The starting design is an 82-residue helical minibinder that rests mainly against the strands of its target, a putative Se/S carrier protein-like domain-containing protein from a Clostridiales bacterium. Every structure and binding verdict here comes from computation, not from experiment.

Target sequence: MYKDISLFMPRRKVMEYVVAAFRSRASVVAFYEYLRNRRVNAEIVNTPKEAGVGCGLSVKFSPRIFVYVKNAVFSSGIKNFAGFFLVKTVAGRRFVKSI

Starting design: MLQPLARQLFDRLGPVAARTSPANSRHVKAILAQLRDGQAHQVTNDDADVLEVFYEMFGPDDGELLRRLRRVLRRFREVKAQ

Computed backbone of the complex, before any changes:
């Protein structure tokens, strides 16, 4: 049964990304380099205040590659991992959820 | 004729809104109250987008409720297209 076409093709502007937070800046940089060496599209960003953990910096990446990046945290052996957080922004509002 | 759905949305999502910032919680609760109180015409397209994203992130795993919510949001988007 088909749903309403407008529900399948929303016109809303939603920005979404995941951050990997670490308790030290050195770990953030090391994990960014680990991903970059593997040609993963990522960037260093300020940790969303709603996350309430980490050193203030995090590695941002697309939700589409979450499983890969989650495994990469484990494989990298990089210390001080503090968690993953899904971030969505819509209509000037930011929602943050630990995942 | 949105009252039964709006009451269901208010009851199920109102308590969950506390899992976000105080400002976001107040905004989401205000949208839900407008739907409950028969003031759906005051819900903007931005408010509808906020409510849908909020449900997707924090709402219960209830496919029926999500489908009902999206049906309401379709109405708002169709009015915008006019």
């Amino acid at each position: 049964m088909y749903k309403d076409i407008s529900l399948f093709m929303p016109r809303r502007k939603v920005m979404e990304y995941v951050v990997a937070a670490f308790r030290s800046r050195a770990s953030v940089v090391a994990f960014y380099e680990y991903l970059r060496n593997r040609r993963v599209n990522a960037e260093i960003v300020n940790t969303p205040k709603e996350a309430g953990v980490g050193c203030g910096l995090s590695v941002k990446f697309s939700p589409r590659i979450f499983v890969y990046v989650k495994n990469a945290v484990f494989s990298s052996g990089i210390k001080n991992f503090a968690g993953f957080f899904l971030v969505k922004t819509v209509a000037g509002r930011r929602f943050v959820k630990s995942i | 004729m949105l009252q039964p759905l709006a009451r269901q949305l208010f009851d199920r999502l109102g308590p969950v809104a506390a899992r976000t910032s105080p400002a976001n919680s107040r905004h989401v609760k205000a949208i839900l109250a407008q739907l409950r109180d028969g003031q759906a015409h005051q819900v903007t397209n931005d408010d509808a987008d906020v409510l849908e994203v909020f449900y997707e992130m924090f709402g219960p795993d209830d496919g029926e409720l999500l489908r009902r919510l999206r049906r309401v949001l379709r109405r708002f988007r169709e009015v915008k297209a006019q």

The binder's helix 3 supplies most of the contacts. Its V50, V53, F54, M57 and F58 cover a target patch that includes V14, L86, K88, V90, R93 and F95, while its E52 forms a salt bridge with target R12, and its E56 with target R12 and K88. From helix 2, N24 and H27 hydrogen-bond to target R93. All mutations are in the binder, and each mutant is compared with the parent sequence, the best design up to that point.

Does the A40G+N45D mutant bind the target less well than the parent sequence?

Prediction: No, it is expected to bind better, and both mutations carry forward. Neither loop position 40 nor position 45, at the start of helix 3, keeps a steady target contact before or after, although binder V53 gains packing on target F95. Aspartate may suit the start of a helix and this positively charged target surface, but the two mutations' effects cannot be separated.

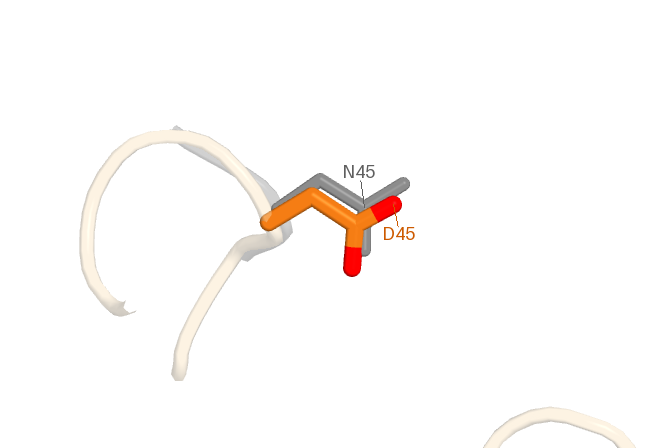
N45D, with no target residue near enough to draw; close-ups show old side chains in gray, new ones in orange and target residues in blue. These views use one predicted model apiece and draw its polar contacts as dashes; some don't hold up in repeat predictions, and the text doesn't count them.

Does D49N+V53A+M57Y carry any binding penalty?

Prediction: Yes, a large one, so the parent sequence stays. In helix 3, the smaller A53 loses target V14 and K88, while position 49 still only grazes target V90. Y57 keeps methionine's packing partners and hydrogen-bonds to target E16 and the K88 backbone, but loses the backbone bond to target K97. The new bonds may not make up for the lost contacts.

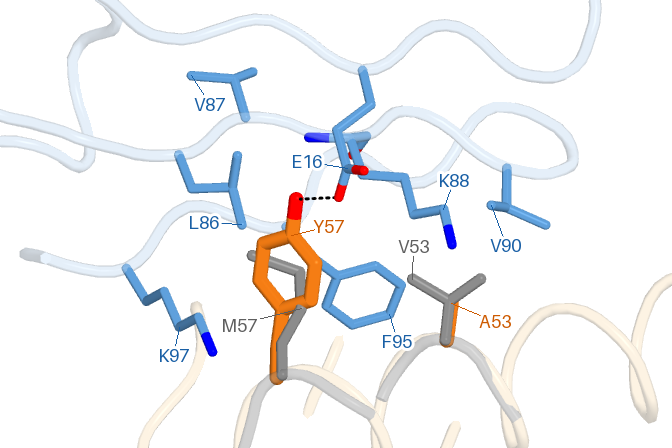
M57Y and V53A among target E16, L86, K88, V90, F95 and K97.

With F54R+E56R, does the binder become less sticky toward the target?

Prediction: Yes, far less sticky, and the mutant is dropped. In the parent sequence, F54 lies against target F95 and E56 pairs with target K88. The mutant cannot be placed reliably, so its contacts are unknown. Arginines plausibly fit poorly against a surface already rich in lysine and arginine.

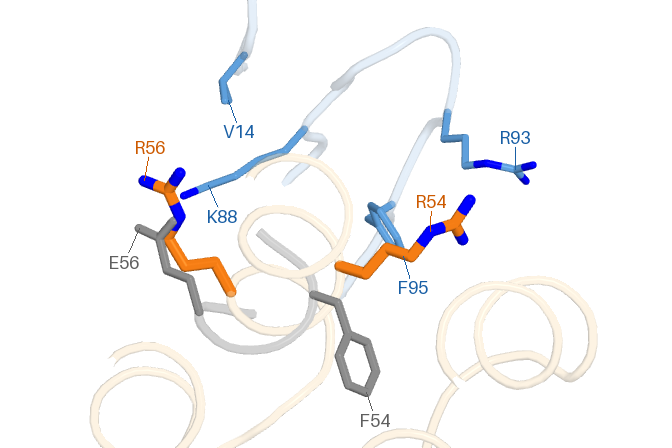
F54R and E56R, overlaid on the parent pose, near target V14, K88, R93 and F95.

How would you describe the impact of D46I+V50L+M57K on binding?

Prediction: Strongly negative, most likely, and the parent sequence stands. Before mutation, D46 touches target A91, V50 meets target R93 and F95, and M57 nestles among target L86, K88, F95 and V96. No dependable arrangement emerges afterward. A charged lysine in methionine's largely nonpolar site is one suspect, though either other mutation could contribute.

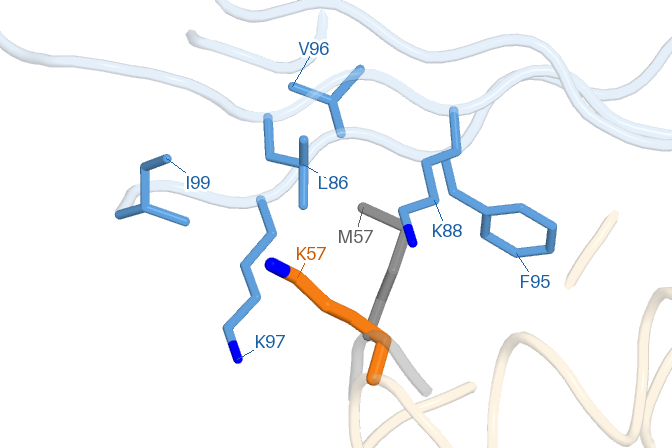
M57K, overlaid on the parent pose, among target L86, K88, F95, V96 and K97.

Would you expect E56Q to destabilise the binder–target complex?

Prediction: No, stability likely stays about the same, and the mutation is not kept. Glutamate's salt bridge from helix 3 to target K88 gives way to a glutamine that just brushes target P10 and K88, while binder E52 gains packing on P10. The bridge therefore seems dispensable.

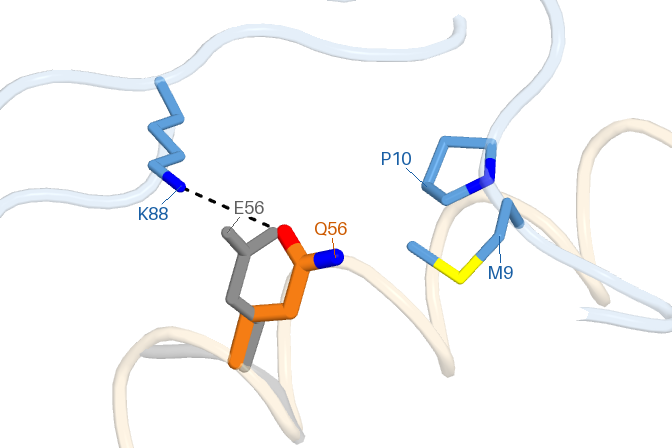
E56Q near target M9, P10 and K88, with the parent overlaid on the new pose.

Does the I31P mutant bind less well than the parent sequence?

Prediction: No, its modelled binding is better, and I31P joins the parent sequence. Neither residue at this helix 2 position holds a target contact, but other contacts from the helix change. Binder N24 trades its hydrogen bond to target R93 for one to the V96 backbone, and binder H27 gains target F95 and a bond to the R94 backbone. Binder T20 leaves F95, and binder R19 no longer sits near the like charge of target K97. Proline often bends or breaks helices, and here it may reposition helix 2 along the target strand.

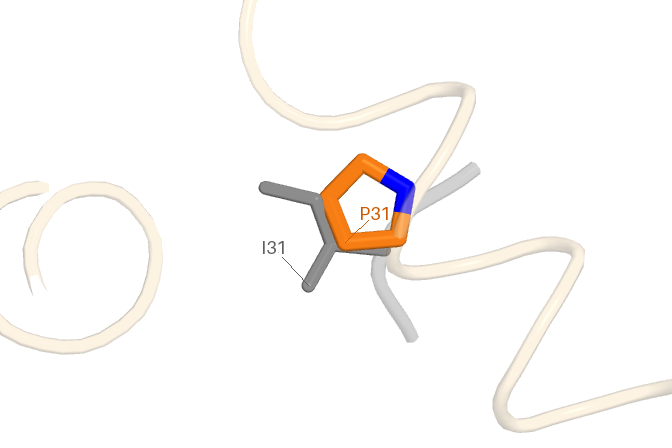
I31P, with the parent overlaid on the new pose and no target residue close enough to draw.

With D45L, is there any binding penalty?

Prediction: Yes, a large penalty, so D45 stays. The aspartate has no steady target partner and the mutant has no trustworthy pose, so contacts do not explain the result. Leucine may forfeit a polar side chain's help in starting helix 3, along with a useful negative charge.

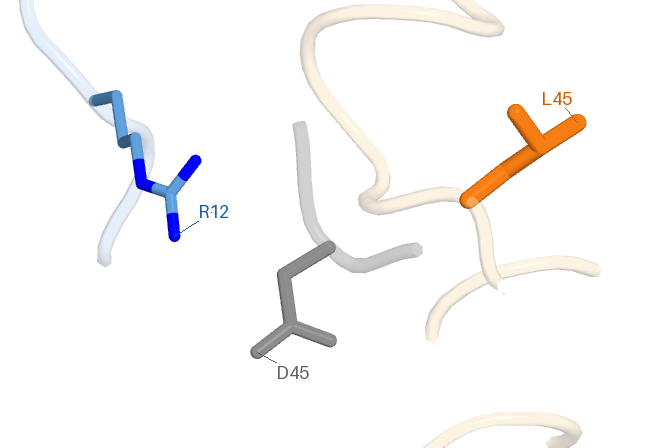
D45L, overlaid on the parent pose, near target R12.

Does D46V+E52M+V53I make the binder less sticky?

Prediction: No, about equally sticky, and the parent sequence is retained. The binder shifts on the target as these helix 3 residues change. V46 leans on target R12, replacing aspartate's salt bridge to it and contact with target A91. M52 reaches target F8, whereas E52 has no steady partner in this parent, and I53 keeps valine's partners. Gains and losses may cancel.

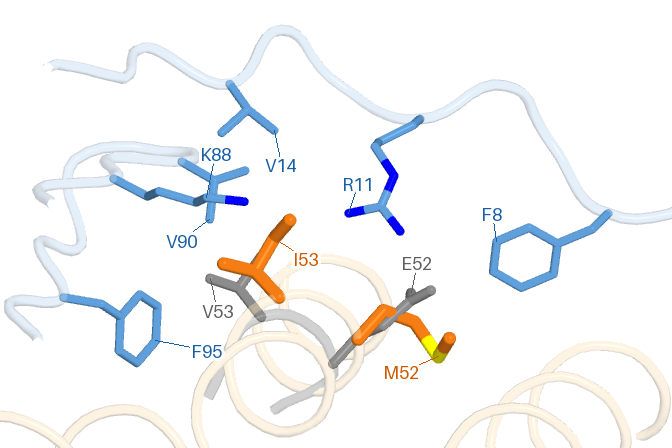
V53I and E52M with target F8, V14, K88, V90 and F95.

What impact does D47R+M57L+R70F have on binding?

Prediction: Most likely a severely negative one, and none of the mutations is kept. In the parent sequence, D47 skims target R93, M57 sits among target L86, K88 and F95 through K97, and R70 in helix 4 has no lasting contact. The mutant's placement is uncertain. R47 might repel target R93, or branched leucine might fit worse than flexible methionine.

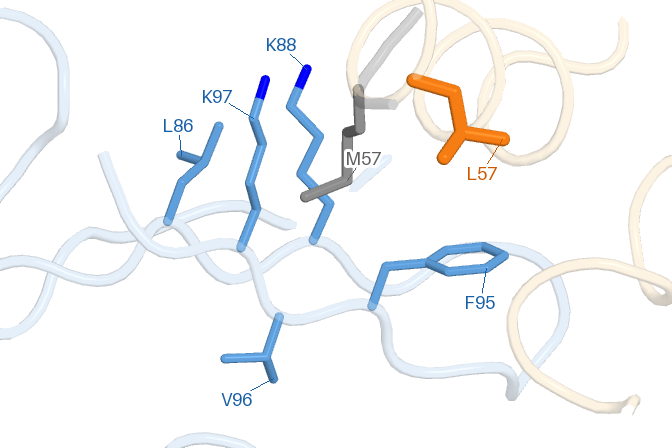
M57L, overlaid on the parent pose, among target L86, K88, F95, V96 and K97.

Would you expect N24H+T44S+L65A to destabilise the complex?

Prediction: No, the complex is likely stabilised, and this mutant becomes the parent sequence. H24 in helix 2 keeps asparagine's contact with target F95 and its bond to the V96 backbone, and adds packing against target E50 and V96. Positions 44, in a loop, and 65, in helix 4, have no steady target contact in either form. The broader histidine ring is a plausible cause, though it is not tested alone.

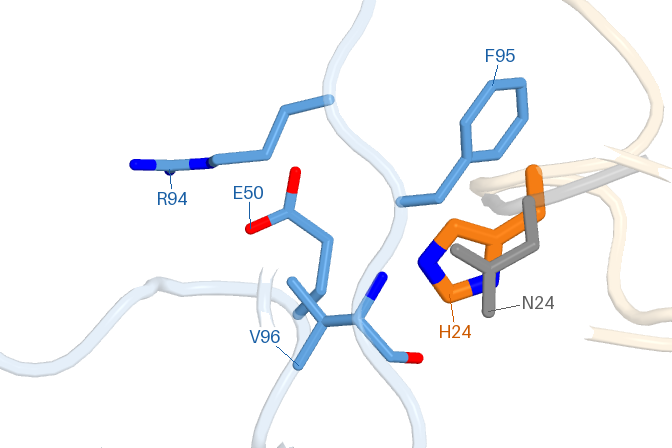
N24H beside target E50, R94, F95 and V96.

In short, what does H24R+V50T+V53I mean for binding?

Prediction: Reduced binding, so the parent sequence stays. R24 loses target E50 and only grazes F95 and V96, without histidine's backbone bond. Binder T50 gains a hydrogen bond to target R93 but loses V90, while I53 keeps valine's contacts. Looser packing at binder positions 24 and 50 may be responsible.

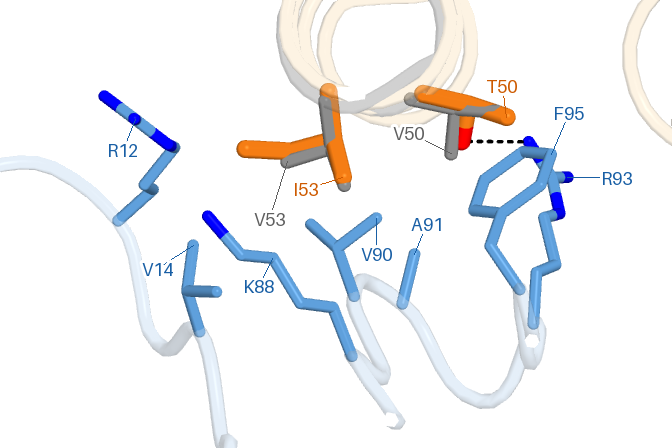
V53I and V50T facing target V14, K88, V90, R93 and F95.

Does the D46L+E56N mutant bind less well than the parent sequence?

Prediction: Yes, far less well, and it is set aside. The parent's D46 touches target A91 and its E56 pairs with target K88, but the mutant cannot be positioned with confidence. Earlier mutants give up either acid with little predicted change, so these contacts alone do not explain the drop. Losing both negative charges together may matter.

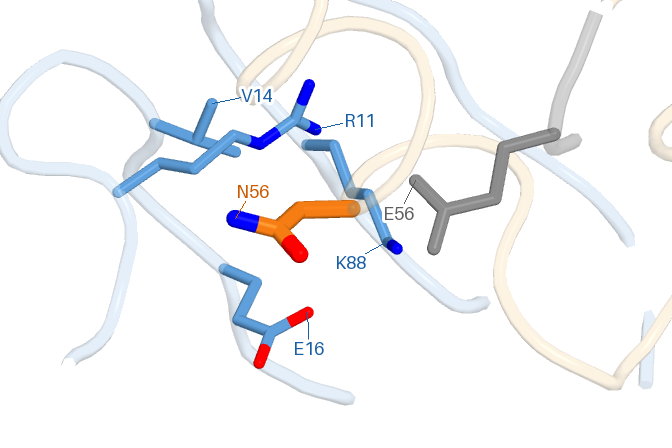
E56N, overlaid on the parent pose, near target R11, V14, E16 and K88.

Does D47S+E56Y+F58M bring any binding penalty?

Prediction: Yes, a penalty, and the parent sequence is unchanged. S47 gives up a salt bridge to target R93, Y56 replaces the bridge to target K88 with packing, and M58 still meets target F95. Binder V53 also loses target V14, and binder M57 its backbone bond to target K97. Again, removing acids together from helix 3 may be costly.

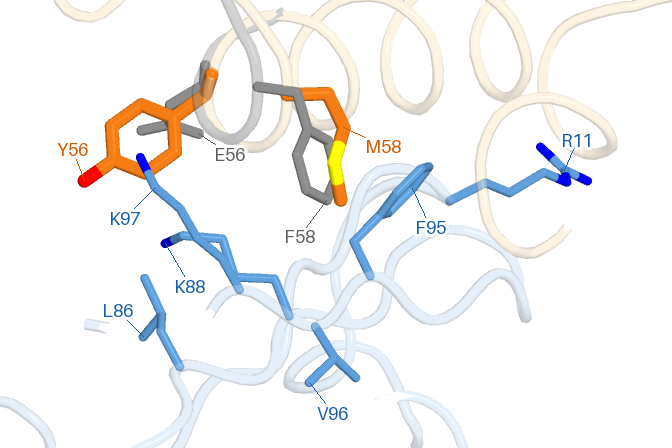
E56Y and F58M near target L86, K88, F95 and K97.

With H24S+H27D+F54I, does the binder become less sticky?

Prediction: Yes, less sticky, so these mutations are dropped. Small S24 keeps only target F95. D27 gains a salt bridge to target R93 but loses histidine's bond to the R94 backbone. I54 still touches F95, yet binder V50, V53 and M57 each lose some packing. The new charge pair apparently cannot offset a looser fit.

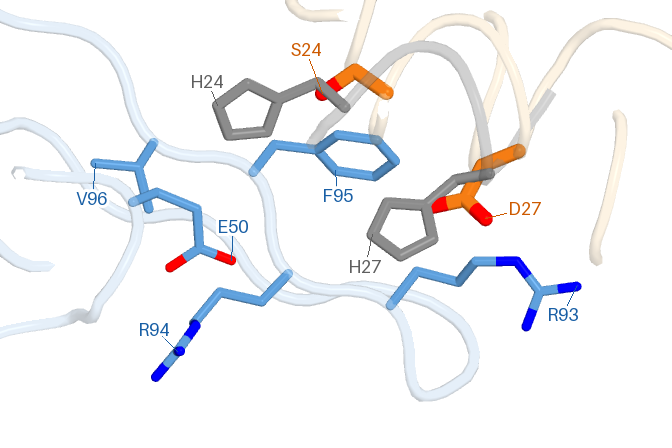
H27D and H24S beside target E50, R93, R94, F95 and V96.

How would you describe the effect of F58K on binding?

Prediction: Negligible, most likely, and F58 stays. This helix 3 position exchanges packing on target F95 for a hydrogen bond to the target's V96 backbone. Binder V50 loses target V90, and binder M57 loses target K97. The new bond may compensate, suggesting that a ring is not essential here.

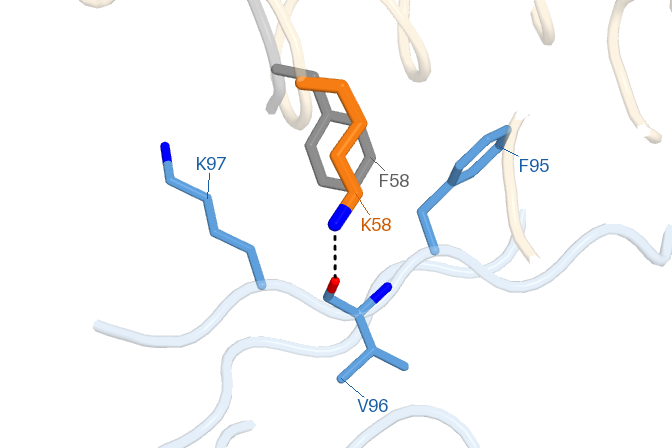
F58K next to target F95, V96 and K97.

Would you expect H24D to destabilise the complex?

Prediction: Yes, the complex is likely destabilised, so H24 stays. Aspartate loses histidine's packing on target E50 and its bond to the V96 backbone, and makes only glancing contact with F95 and V96. Binder R26 gains a salt bridge to target E50, apparently too little to compensate. This single mutation supports a role for histidine's fit against the strand.

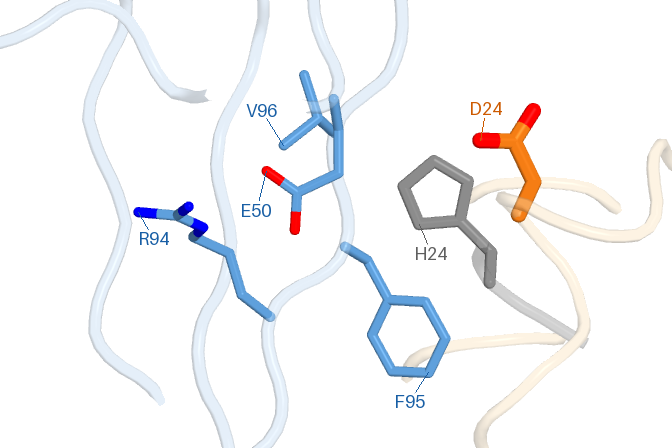
H24D beside target E50, R94, F95 and V96.

The best design overall carries N24H+I31P+A40G+T44S+N45D+L65A. It is predicted to bind far better than the starting design, with a confidently modelled interface.

Final design: MLQPLARQLFDRLGPVAARTSPAHSRHVKAPLAQLRDGQGHQVSDDDADVLEVFYEMFGPDDGEALRRLRRVLRRFREVKAQ

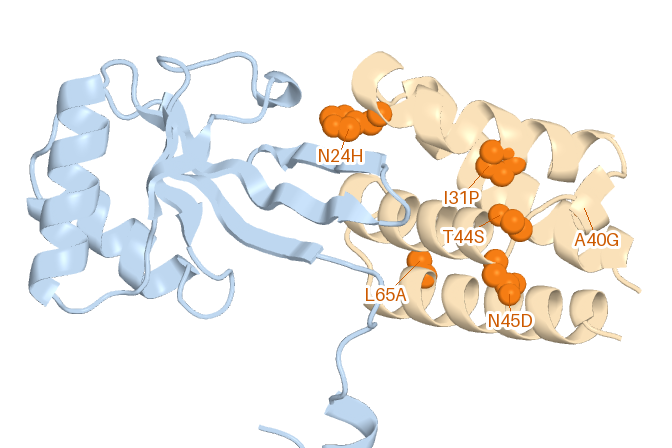
The final complex, with the target pale blue, the binder pale orange and side chains that differ from the start as orange spheres.

The predictions favor a nonpolar face on binder helix 3, with V50, V53, F54 and M57 gathered around target F95 and its neighbours. In helix 2, they favor H24 and H27, which lie against F95 and hydrogen-bond to the target backbone. Away from direct contact, they favor proline at binder position 31 and aspartate over leucine at 45. Binder position 56 tolerates glutamine, and 58 tolerates lysine.

They also favor keeping an acidic rim, drawn from binder D46, D47 and E56, toward the target's lysines and arginines. They argue against aspartate at binder position 24 and, on the less certain evidence of combined mutations, against removing several rim acids, turning them into arginine, shrinking V53, or replacing V50, F54 or M57.